The binder covers a surface of a 4-nitrophenylphosphatase from Dikarya that is made mostly of loops and strands, where a cluster of aspartates lies beside a stretch rich in proline and glycine. Every structure and outcome here comes from a structural model, so the effects are plausible but untested predictions.

Target: MTRQAAPQKVTSKEEALQLLEEFDHFLFDCDGVIWLGPDKIPGASEFVELLKEKKKTYAFVTNNSSVSRDTYKKKFEKLGFPDVTKDIIFPSCYAAALILKRDLKIPEGSKVWVLGDEGIEHELKEAGYVPLGGNDEALDEEWDPAHRLLKVDEDVKAVVIGSTKKLNYLRVATTLQYLLHKNRSIPFIGTNIDKTYPGPFGTTLPAGGSFVNYMSFTSSRDFIDVGKPSPLLLDNIIESCLFDRKKTLMFGDTLYTDVKFGNDGKLGGDAGGSLLVLSGGTSQEELDLLDKKDESLVPLYYVESVGRLLELLRN

Starting binder, a 64-residue minibinder: MRLSAEEIYDMFRNYFSPEQFTAALDARLRRMLRDGDEAGARQALYRLARREGVYPDFMEYQES

The two are predicted to dock like this:
Amino acid sequence: MTRQAAPQKVTSKEEALQLLEEFDHFLFDCDGVIWLGPDKIPGASEFVELLKEKKKTYAFVTNNSSVSRDTYKKKFEKLGFPDVTKDIIFPSCYAAALILKRDLKIPEGSKVWVLGDEGIEHELKEAGYVPLGGNDEALDEEWDPAHRLLKVDEDVKAVVIGSTKKLNYLRVATTLQYLLHKNRSIPFIGTNIDKTYPGPFGTTLPAGGSFVNYMSFTSSRDFIDVGKPSPLLLDNIIESCLFDRKKTLMFGDTLYTDVKFGNDGKLGGDAGGSLLVLSGGTSQEELDLLDKKDESLVPLYYVESVGRLLELLRN
Amino acid sequence: MRLSAEEIYDMFRNYFSPEQFTAALDARLRRMLRDGDEAGARQALYRLARREGVYPDFMEYQES
Repeated sequence: MTRQAAPQKVTSKEEALQLLEEFDHFLFDCDGVIWLGPDKIPGASEFVELLKEKKKTYAFVTNNSSVSRDTYKKKFEKLGFPDVTKDIIFPSCYAAALILKRDLKIPEGSKVWVLGDEGIEHELKEAGYVPLGGNDEALDEEWDPAHRLLKVDEDVKAVVIGSTKKLNYLRVATTLQYLLHKNRSIPFIGTNIDKTYPGPFGTTLPAGGSFVNYMSFTSSRDFIDVGKPSPLLLDNIIESCLFDRKKTLMFGDTLYTDVKFGNDGKLGGDAGGSLLVLSGGTSQEELDLLDKKDESLVPLYYVESVGRLLELLRN
Repeated sequence: MRLSAEEIYDMFRNYFSPEQFTAALDARLRRMLRDGDEAGARQALYRLARREGVYPDFMEYQES
């Protein structure tokens, strides 16, 4: 049966039960789906507990690149989510490490240059790499055109760039040397693509995507984007969790990053495997105005929240 | 540092266009703030950040 036109709103116990029979694996975006800020979405941990009771499997994915899996595990525990281990949590900083290892075949023990923050360094170390650069205080030194760090370490095998609070000419200049090294041949990974975000006093502040795109421009190189909706990320989640792609349902609150992630990743059967919640960034009005010609943005199902889905199941 | 809902409101009001930060949303937020509904106002502002694609970076800034 071909996938068609309008998203189906889940409004009955029967429809909710069909959803549970149709899918074995449940992939959740975090922000706007299971929590927003520090607060759990009502019913979210209980819905995951119900999935555990029904012997379903689940995992979590987020485009936040600054927070390690260790930090996320603590948040899951604080908010009462059952049995969440680091191996089912996929933030963008961990996605970078997975893609280096599995898709790019970068050997364990390899040095990786970082223009980014602690989360990237932490996850690279956990994956068995040697992160260089990043928050190294030697990079805080004053600019010197003969600075020792401008000479590349020939053993560096990849560059990972993301959000950082430490950006200076020396970091940009050294990072550029690695991007040009070996005729622009070593992998270039970006963990953030956002331009700006709001700051205090009416200011507009640069986001980590500005740094990634700055280095893309200056090096004349495209980067590998490792966040949602990248199919590489989804492939790695499927492999790590041993999910059956056709039995996997993606829960998201945004069309471009979450619904597109599930659709481009070919989750579910012919009917698809993406579900939109209205508890986050997408409103009913925006969904009603969706141009369905771009099928990658059309969810199979939608519901007010994971808590509403739980309520339907308990009726 | 954890920003108050009123601080976030002021930042977002100055950052977003009228098409993004609509008059209807503004009126609802002002009512929530006036009524002392800190949690409700905060959630509405976070949902706006999710919708407009600034959430990860803004949350990092707020928590720094």

Substitutions are always in the binder. Each mutant is compared with the working design, the best so far.

What happens when Tyr61, in the fourth helix, changes to Leu? The substitution is predicted to be harmless. Tyrosine rests against the target's Tyr197, Pro200 and Leu205, while leucine reaches only Tyr197. The extra contacts seem dispensable, but with no gain, tyrosine stays.

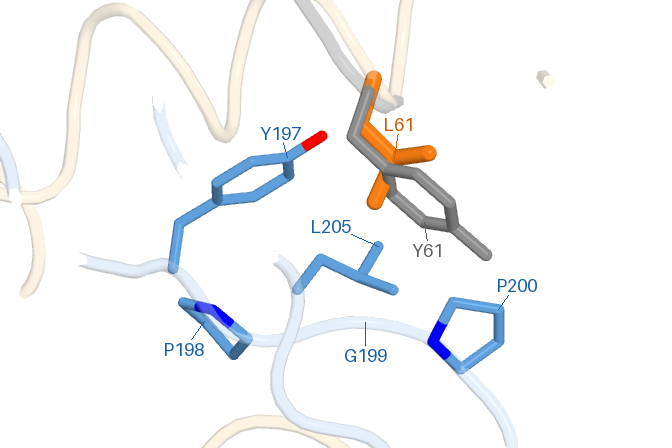
Tyr61 to Leu near target Tyr197, Pro200 and Leu205, with the old side chain gray, the new one orange and target residues blue. Here and below, any dashes link polar atoms that lie close in one sampled model; some don't hold up in repeat predictions, and the text doesn't count them.

How does Phe58 to Trp, in the same helix, fare? It is computed to be neutral. Phenylalanine only grazes target Tyr197 and Pro198, whereas tryptophan hydrogen-bonds to the Pro198 backbone. However, the binder shifts and its Asp57 loses a hydrogen bond to target Asn192, perhaps cancelling the benefit. Phe58 remains.

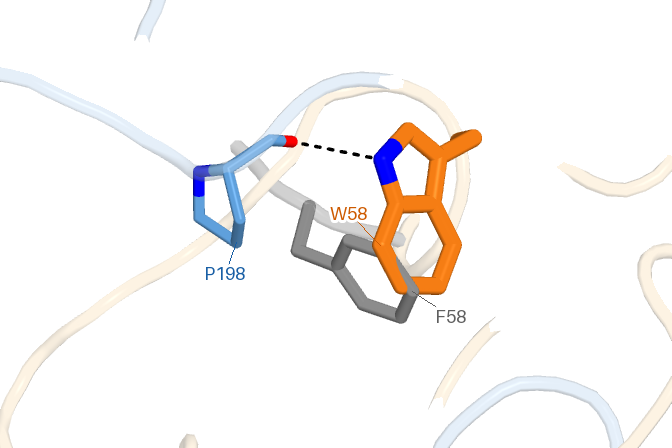
Phe58 to Trp beside target Pro198, with the old binder laid onto the new pose.

What about Tyr61 to Phe? This too is predicted to be harmless. The pose changes, and the ring, now without its hydroxyl, leaves the Tyr197 patch for target Val67, Thr71, Tyr72 and Lys75. One set of packing partners apparently substitutes for another, and the working design is unchanged.

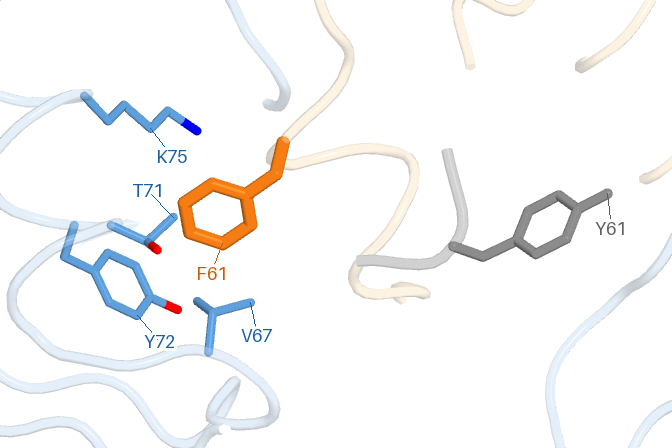
Tyr61 to Phe with target Val67, Thr71, Tyr72 and Lys75, the old binder overlaid on the new pose.

What does Leu3 to Phe do in the N-terminal loop? The prediction is that it is helpful. Leucine has no lasting contact, but phenylalanine lies against target Pro200, and aromatic rings pair well with proline. The binder also shifts, adding a hydrogen bond from its Tyr15 to the target's Thr196 backbone while losing others, so the ring may be only part of the reason. Phe3 is kept.

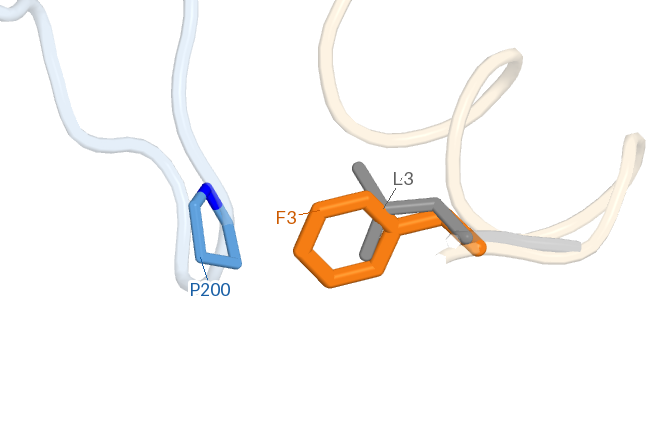
Leu3 to Phe beside target Pro200.

How does the fourth helix respond to Pro56 to His? The substitution is computed to be favorable. Proline sits against target Tyr197 and Pro198; histidine instead meets Asn63 and Asn64, plausibly good neighbors for a polar ring. Binder Tyr55 regains its contacts with target Leu36 and Gly37, although Asp57 loses a salt bridge to target Lys165. His56 joins the working design.

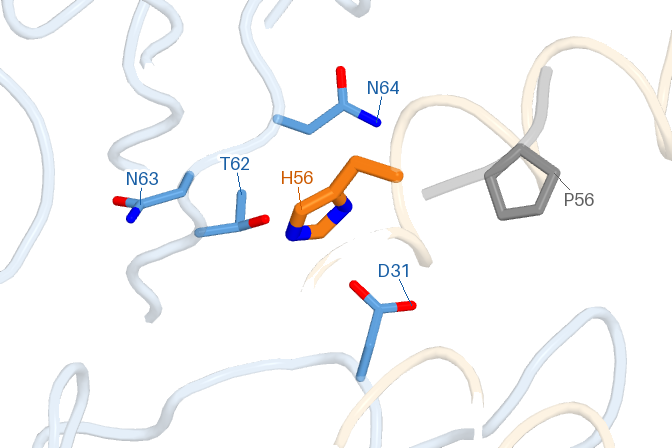
Pro56 to His near target Asp31, Thr62, Asn63 and Asn64, the old binder overlaid on the new pose.

What follows from combining Arg50 to Lys, in the third helix, with Asp57 to Ser? Together they are predicted to be helpful. Lysine retains the salt bridges to target Asp29 and Asp253, gives up the one to Asp258, and avoids arginine's closeness to the positive Lys228. Serine replaces a like-charge encounter with target Asp194 by a hydrogen bond. Either change could relieve repulsion, and this mutant cannot separate them. Both are carried forward.

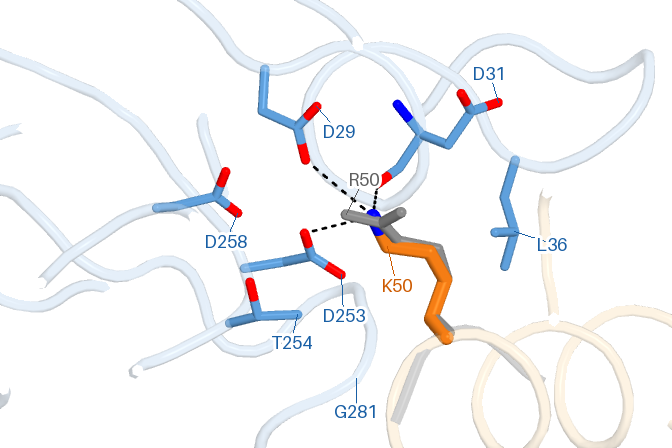
Arg50 to Lys among target Asp29, Asp31, Asp253 and Asp258.

And Arg51 to Gln together with Ser57 to Leu? This pair is computed to be strongly unfavorable. Glutamine still touches target Gly281 but loses arginine's contact with Glu286. Leucine lies against target Tyr197 and Ala207 but cannot hydrogen-bond to Asp194. Losing either partner, or putting a hydrocarbon near a carboxylate, could be responsible. Neither substitution is adopted.

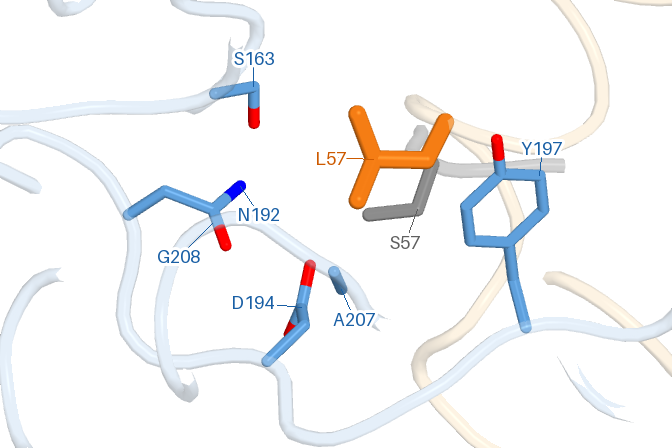
Ser57 to Leu near target Asn192, Asp194, Tyr197 and Ala207.

What does Tyr61 to Leu do in the present working design? Here it is predicted to be helpful, and it is kept. As before, leucine holds on to target Tyr197 and lets go of Pro200 and Leu205, so the contacts do not explain the gain. A substitution's value can evidently depend on the rest of the binder.

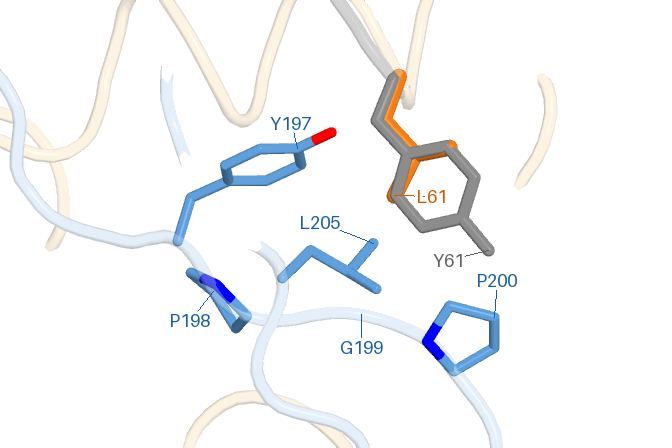
Tyr61 to Leu alongside target Tyr197, Pro200 and Leu205.

What is the effect of Asn14 to Ala in the first helix? It is predicted to be harmless. Asparagine hydrogen-bonds to the backbone of target Gly202, which alanine merely brushes. That bond seems to contribute little, though nothing is gained by removing it, and Asn14 stays.

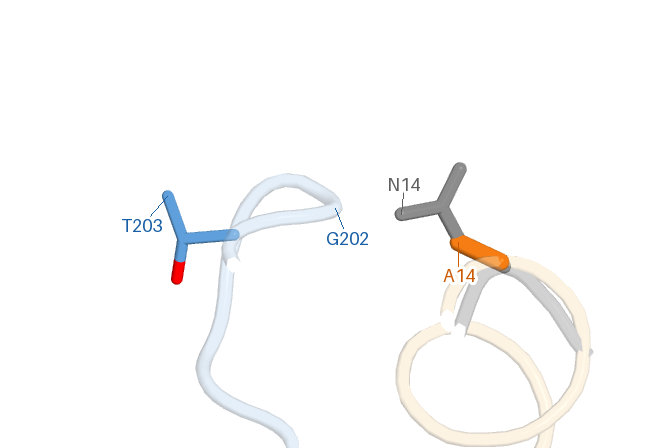
Asn14 to Ala next to target Gly202 and Thr203.

How does Gln43 to His play out in the third helix? The computed effect is neutral. Both side chains lean on target Leu36, although binder Arg47 loses its own contact there. The two polar residues appear to serve equally well, and glutamine is retained.

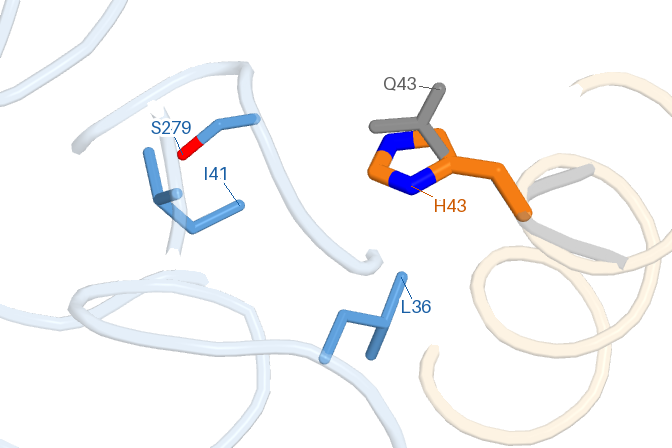
Gln43 to His near target Leu36, Ile41 and Ser279.

What if the substitution is Lys50 to Ala? It is predicted to be harmful. Alanine is too short and uncharged to preserve the salt bridges to target Asp29 and Asp253 or the hydrogen bond to the Asp31 backbone. A new salt bridge between binder Arg51 and target Glu286 apparently cannot compensate. Lys50 remains.

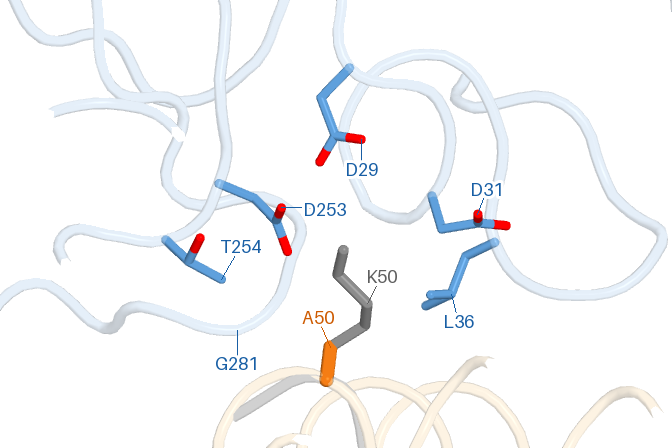
Lys50 to Ala facing target Asp29, Asp31 and Asp253.

What if it is Lys50 to Arg? This reversal is predicted to be harmless. Arginine keeps lysine's partners and adds target Asp258, but again approaches Lys228. Either positive residue seems to suit the acidic cluster, which suggests that Ser57 supplied the earlier paired gain. The working design keeps lysine.

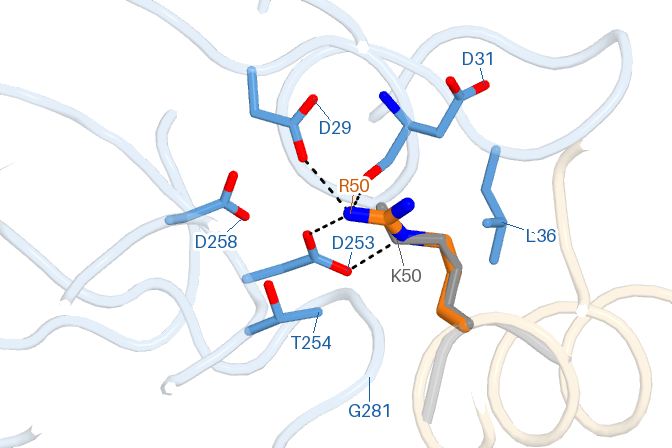
Lys50 to Arg amid target Asp29, Asp31, Asp253 and Asp258.

How do Phe12 to Asn, in the first helix, and Tyr46 to Trp, in the third, fare together? The mutant is computed to be strongly unfavorable. Asparagine abandons phenylalanine's contact with target Pro198, while tryptophan keeps target Leu36 and Gly37 and adds Pro38. Binder Ser57 also loses its bond to target Asp194. The lost ring is a plausible cause, but tryptophan's bulk cannot be excluded. Both are dropped.

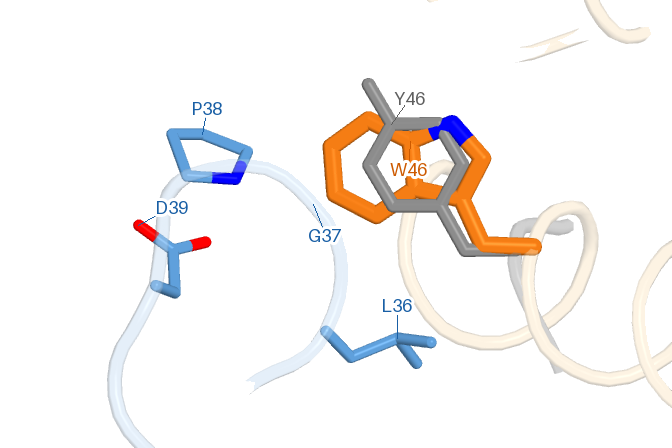
Tyr46 to Trp beside target Leu36, Gly37, Pro38 and Asp39.

What does Phe12 to Val do alone? It is predicted to be harmful. Valine is hydrophobic but hardly reaches target Pro198, and the bond from binder Ser57 to target Asp194 disappears again. Both replacements at position 12 thus point to a need for a large nonpolar side chain. Phe12 stays.

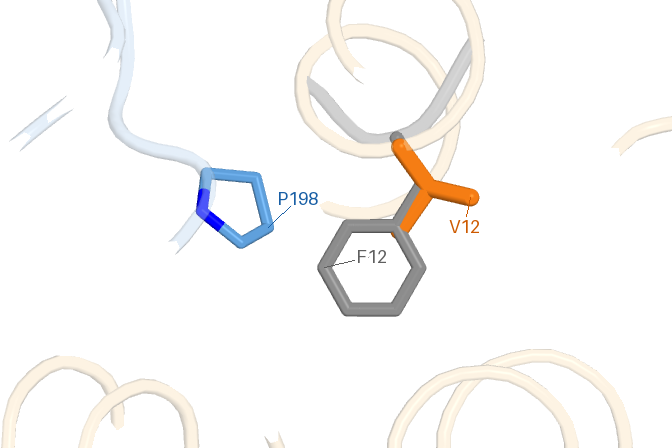
Phe12 to Val beside target Pro198.

The best design overall carries Leu3 to Phe, Arg50 to Lys, Pro56 to His, Asp57 to Ser and Tyr61 to Leu. It is computed to be far more favorable than the start, with a confidently predicted interface.

Final binder: MRFSAEEIYDMFRNYFSPEQFTAALDARLRRMLRDGDEAGARQALYRLAKREGVYHSFMELQES

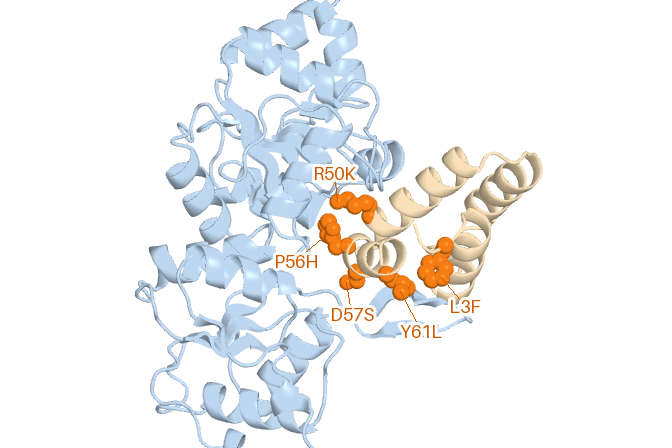
The final complex, with the target pale blue, the binder pale orange and side chains that differ from the start as orange spheres.

For this target, the predictions favor a long, positive side chain at binder position 50, facing Asp29 and Asp253, and aromatic rings at positions 3 and 12, against Pro200 and Pro198. They favor histidine at 56 beside target Asn63 and Asn64, probably a small hydrogen-bonding residue at 57 beside Asp194, and, alongside these, leucine at 61 against Tyr197. Binder Tyr15, Arg47 and Tyr55 supply further hydrogen bonds but are never varied, while positions 14, 43 and 58 tolerate the alternatives tried. The predictions argue against stripping the charge from position 50, shrinking Phe12, or pairing Gln51 with Leu57, and they suggest keeping negative charge away from the target's Asp194.